Design review of a minibinder against a Rotaria socialis PARP catalytic domain

A tryptophan marks this site, set in a strand just ahead of a run of isoleucines. The target is a PARP catalytic domain-containing protein from Rotaria socialis, possibly a single domain of it, and the binder is a 64-residue minibinder. All structures and binding effects here come from computation rather than measurement.

Target sequence: MFHAFDFKPLRRYKSGTDKTYIGFHQTKPEYAIGIAKTGFRISSTPPQMLGFGVYFARSFKDTGGKARSSGAFICAEVNMKRVRVVNYSELCEVQNTDAWWNEYDTIYYAHEQENRDEFCVKDPAQILNWIIIIDDDRLRRYGLDTDFNNTCCNCI

Starting binder: MPPRIRVPITDPDEEPIRLIERLRALGELERGAVLRRIDSDDDGQTFELLASSDSEIDDDELAR

At the start, the binder's second strand pairs with the target strand running from W130 to I134. Its first helix lies against target F24, C75, I131 and I133, and its second helix reaches target I33 and K37. Every replacement is in the binder, and each mutant is made from, and compared with, the best design so far.

1. R24M with L35I is predicted to bind far more weakly than the starting design. Binder R24 forms a salt bridge with target E77 and a hydrogen bond to N129, which methionine cannot reproduce. Binder L35 rests on target I131 while its backbone pairs with I132 and I134. The mutant has no reliable modelled placement, so its contacts cannot show which replacement is responsible. Neither is kept.

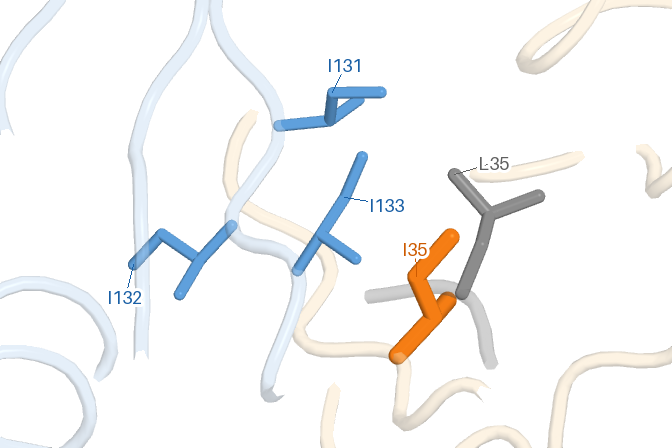
L35I beside target I131, I132 and I133, with the old side chain gray, the new one orange and target residues blue. In every panel, a dashed line is a polar contact in that particular model; the text counts only contacts that most of the models share.

2. I20M with V34I outperforms the starting design in silico by a wide margin. In the first helix, I20 touches only target I131, whereas the longer, flexible M20 also reaches F7, C75 and N129. In the strand, V34 lies against target W130, while I34 meets A36, I132 and L144. Fuller hydrophobic contact is a plausible cause, although the binder also shifts and the credit cannot be divided. Both replacements carry forward.

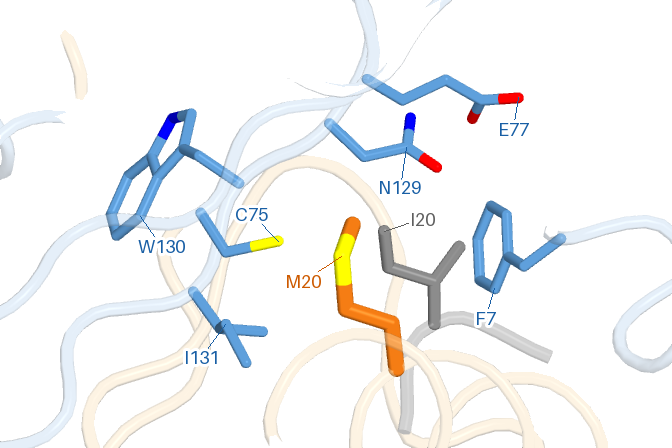
I20M with target F7, C75, E77, N129, W130 and I131.

3. G32F is predicted to improve binding. Glycine at this strand position hardly grazes target W130, but phenylalanine lays a ring against both W130 and A36, probably covering nonpolar surface that was left open. The binder shifts again: its R31 gains contact with target W130 and loses a hydrogen bond to the I127 backbone, and its L50 leaves target L139. F32 stays.

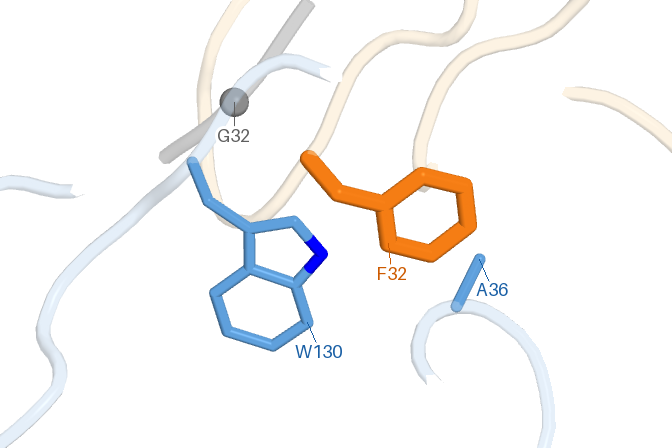
G32F with target A36 and W130.

4. A33G with F47L is predicted to be severely damaging. Binder G33 keeps the backbone hydrogen bonds to target W130 and I132, and L47, in the third strand, still touches target I133. Elsewhere, binder L19 loses target I133, and binder R24 loses its bond to N129. Glycine may loosen the strand, or the smaller leucine may support the fold less well. Both are dropped.

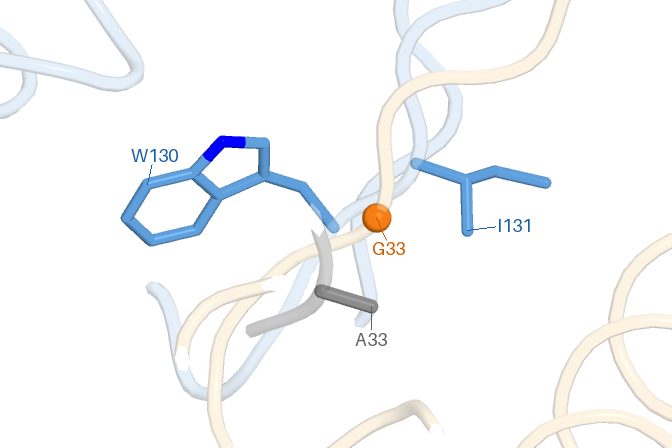
A33G with target W130 and I131.

5. D59Y with A63L is predicted to bind more tightly. In the second helix, D59 gives up a salt bridge with target K37, and tyrosine lies across I33, A36 and K37 instead. A63 has no lasting contact, whereas leucine reaches target E30 and I33. Binder I34 also gains target I33, while binder I57 leaves K37. Covering this target helix seems worth more than the charge pair, and both replacements are kept.

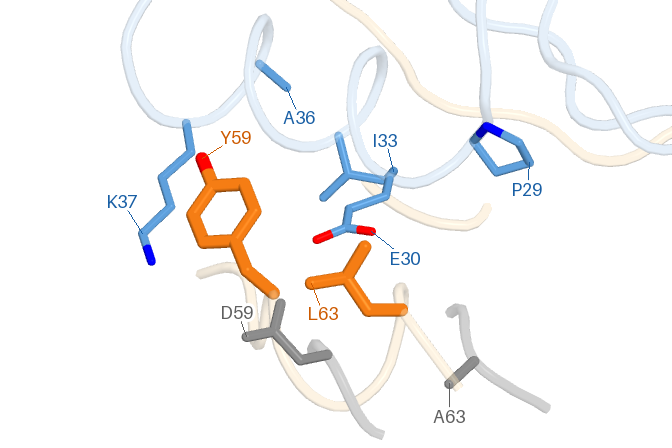
A63L and D59Y with target P29, E30, I33, A36 and K37.

6. F47Y is predicted to be tolerated, with no clear gain. The ring stays on target I133 and the added hydroxyl allows a hydrogen bond to R138, while binder S40 gains one to target R141. Such bonds may do little more than replace bonds to water. The best design so far retains F47.

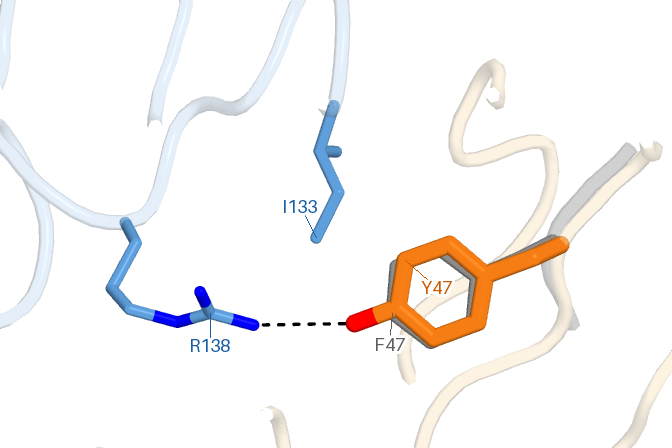
F47Y with target I133 and R138.

7. I17V with L63Y underperforms in silico. Shortening binder I17 preserves contact with target I22 but gives up L10. Y63 touches the same target E30 and I33 as leucine, so its bulk finds no new partner, and binder Y59 loses target A36. Either helix could be paying the cost, and neither replacement stays.

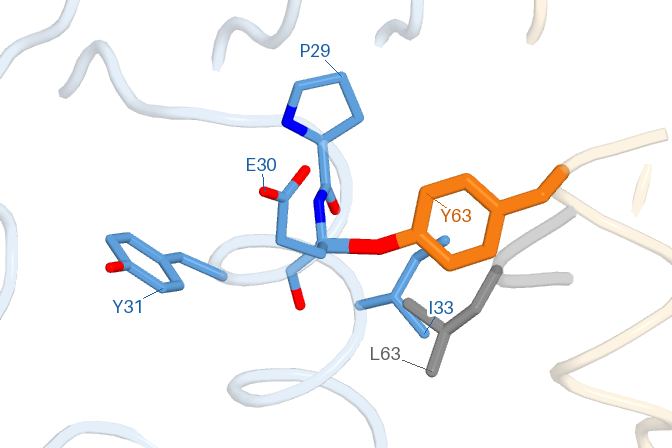
L63Y with target P29, E30, Y31 and I33.

8. R24W leaves predicted binding about where it is. The salt bridge to target E77 and hydrogen bond to N129 disappear, and tryptophan settles against target F2 and F5. Binder I34 also picks up target I134. Aromatic contact apparently makes up for the polar bonds, so a positive charge is not essential here. R24 remains.

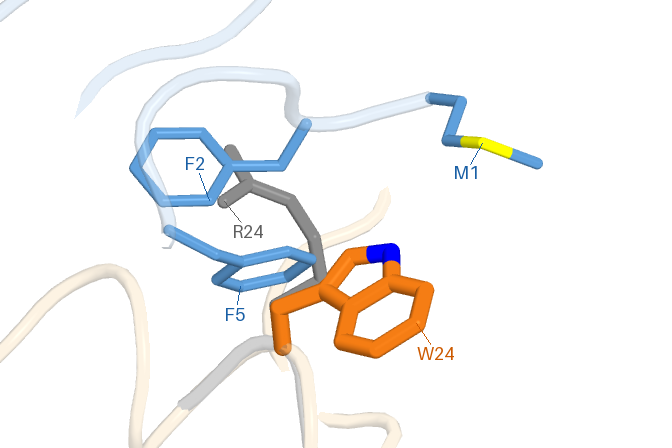
R24W with target M1, F2 and F5, the old binder laid onto the new pose.

9. F32Y with R37Y is predicted to impair binding. Y32 keeps the contacts with target A36 and W130. At binder position 37, tyrosine preserves the backbone pairing with target I134 but merely touches D135, where arginine forms salt bridges with both D135 and D137. Losing a positive charge beside these acids is a likely cost, though the hydroxyl at 32 may also matter, and binder Y59 loses target A36. The pair is set aside.

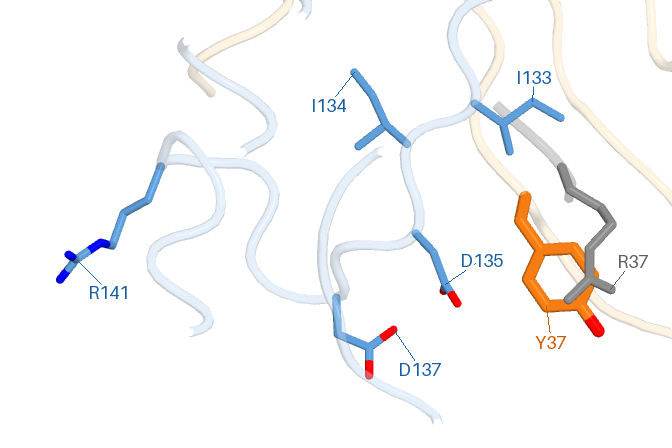
R37Y with target I133, I134, D135, D137 and R141.

10. P16L is predicted to bind more weakly. Proline in the first helix sits against target F24, F73 and C75. Leucine keeps F24 and C75, loses F73 and reaches F60 and I133, while binder D13 gains contact with target F60. The wider reach brings no benefit, perhaps because a bulky side chain keeps the helix from seating closely. Leucine is not adopted.

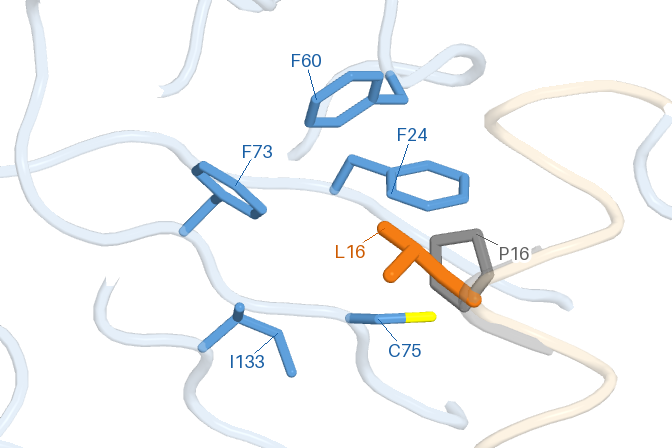
P16L with target F24, F60, F73, C75 and I133, the old binder laid onto the new pose.

11. P16A with L62I is predicted to be advantageous. A16 retains only target C75 from the proline's contacts, and I62 touches target I33 just as leucine does. The gains appear at binder R37, which now meets target I133 and L139 and forms a backbone hydrogen bond with D136. A small, helix-friendly alanine may let the binder settle better, but its effect cannot be separated from that of I62. This mutant becomes the best design so far.

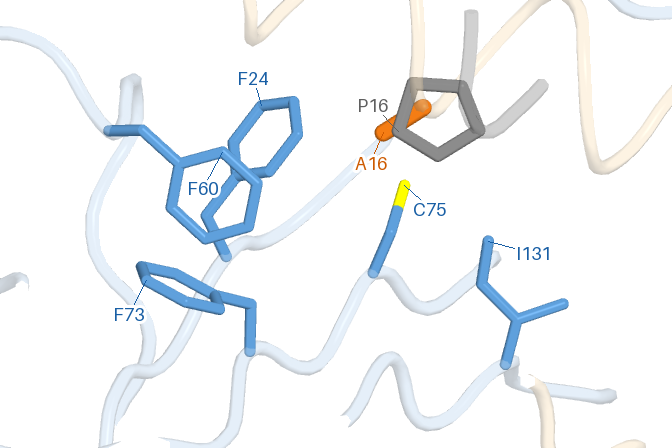
P16A with target F24, F60, F73, C75 and I131.

12. L29E with R31W underperforms badly in silico. In the loop before the second strand, L29 covers target N129 and I131, whereas glutamate holds no steady contact. W31 reaches those same residues and keeps the backbone bond to target W130, but loses the arginine's other contact with it. Binder R24 loses target N129, and binder M20 gains E77. Putting a charge beside hydrophobic I131 may be the main cost. Both are discarded.

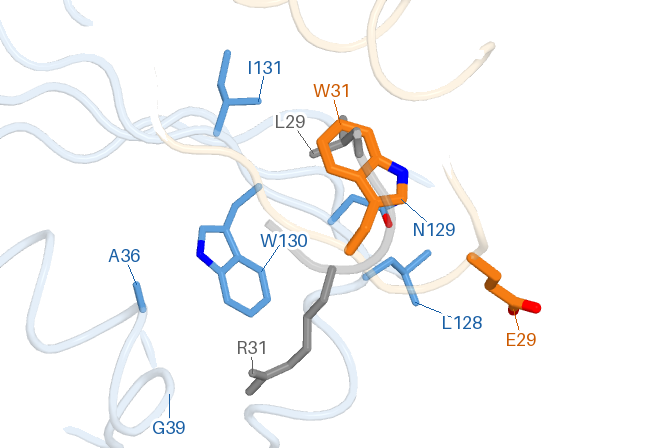
R31W and L29E with target A36, G39, L128, N129, W130 and I131.

13. L35A with I62R is predicted to be damaging. A35 maintains the backbone pairing but no longer reaches target I131, and R62 loses the isoleucine's hold on target I33. Binder I34 also leaves target I33, and binder R37 loses I133 and its backbone bond to D136. Each replacement removes nonpolar cover from a target isoleucine, so both may contribute. L35 and I62 stay.

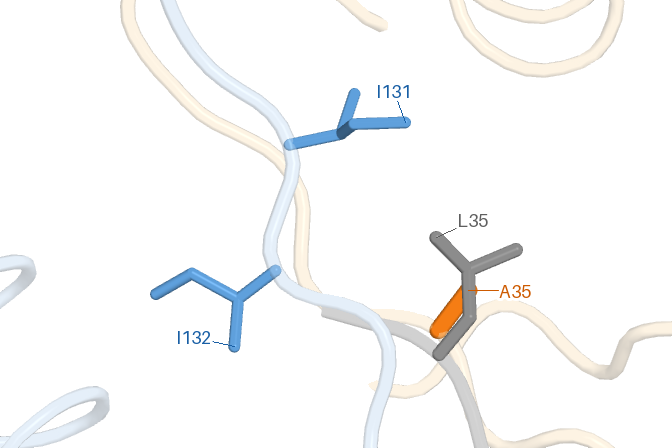
L35A with target I131 and I132.

14. D13E with F32I is predicted to impair binding sharply. E13 keeps the aspartate's hydrogen bonds to target S59 and the F60 backbone and adds one to the K61 backbone. I32 still touches target A36 and W130. Binder A16 gains target F73, and binder R37 loses I133. These contacts do not explain so large a drop, though the longer acid or the missing ring could worsen the fit. Neither is kept.

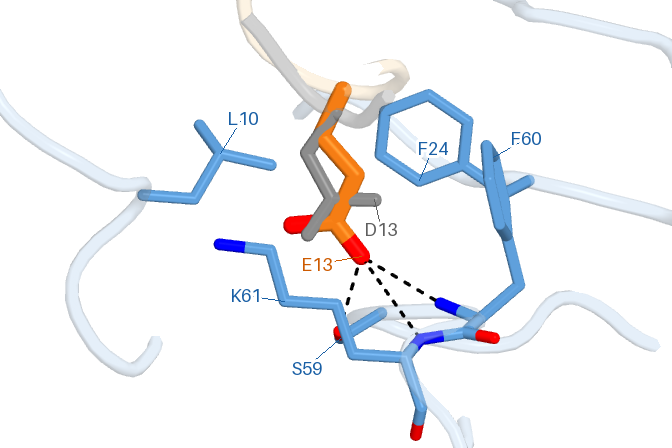
D13E with target L10, F24, S59, F60 and K61.

15. L63K underperforms the best design so far in silico. Leucine by now spans target P29, E30 and I33, while lysine holds only I33 and forms no salt bridge with E30. The position appears to reward nonpolar cover more than a complementary charge, and L63 remains.

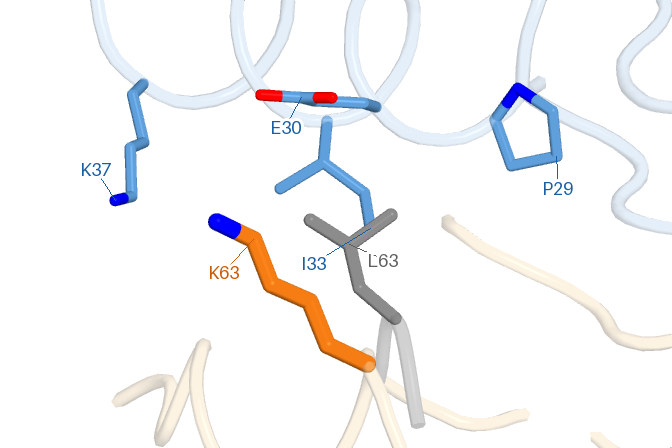
L63K with target P29, E30, I33 and K37.

16. F32L is predicted to bind more weakly. Leucine touches target A36 and W130 and even adds I132, but binder R31 loses its side contact with W130. A flat ring probably fits the tryptophan better than a branched chain does. The result also suggests that F32I accounts for some of the loss in mutant 14. F32 is retained.

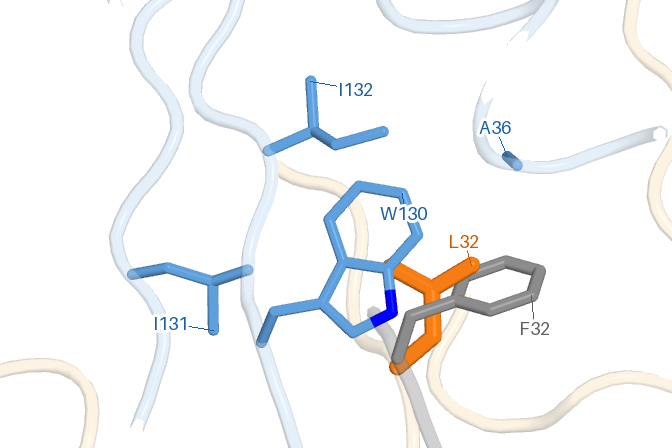
F32L with target A36, W130, I131 and I132.

17. R24D with R31P is predicted to impair binding. D24 has no stable partner, and it replaces the salt bridge to target E77 with a like charge, offering none of the aromatic contact seen with W24. P31 preserves the backbone bond to target W130 and touches N129 and W130. Binder L29 loses target I131, and binder I34 loses target I33. The acid is a reasonable suspect, but proline could also distort the loop. Both are dropped.

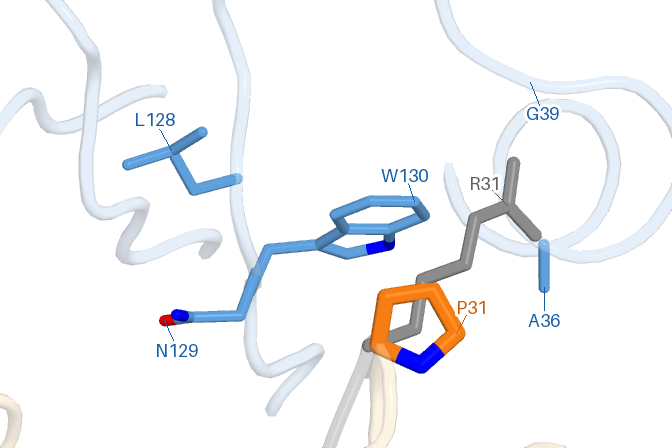
R31P with target A36, G39, L128, N129 and W130.

The best design overall is mutant 11, which carries P16A, I20M, G32F, V34I, D59Y, L62I and A63L. It is predicted to bind far more tightly than the starting design, and its interface is modelled with confidence.

Final binder: MPPRIRVPITDPDEEAIRLMERLRALGELERFAILRRIDSDDDGQTFELLASSDSEIDYDEILR

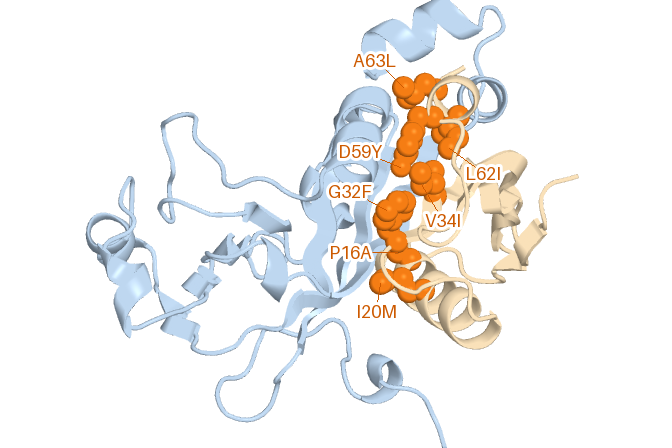
The whole final complex, with the target pale blue, the binder pale orange and side chains that differ from the start as orange spheres.

The predictions favor a binder that pairs its backbone with target W130, I132, I134 and D136, through positions 31, 33, 35 and 37, and surrounds that pairing with hydrophobic side chains. The clearest single preference is phenylalanine at binder 32, against target W130 and A36. Binder L19, M20, L29 and L35 cover target I131, and an aromatic ring at 47 suits target I133. On the target helix around I33, the favored binder set is I34, Y59, I62 and L63, with leucine preferred to lysine at 63.

At the polar margins, the best model keeps binder D13 by target S59 and F60, and binder R37 by target D135. Binder 24 accepts either arginine facing target E77 or tryptophan facing F2 and F5, and binder 16, over target C75, appears to need a small side chain. The predictions argue against leucine at 16 or 32 and, less certainly because these changes come in pairs, against glycine at 33, alanine at 35, an acid at 24 and charges at 29 or 62. Extra hydrogen bonds or contacts alone do not ensure better predicted binding.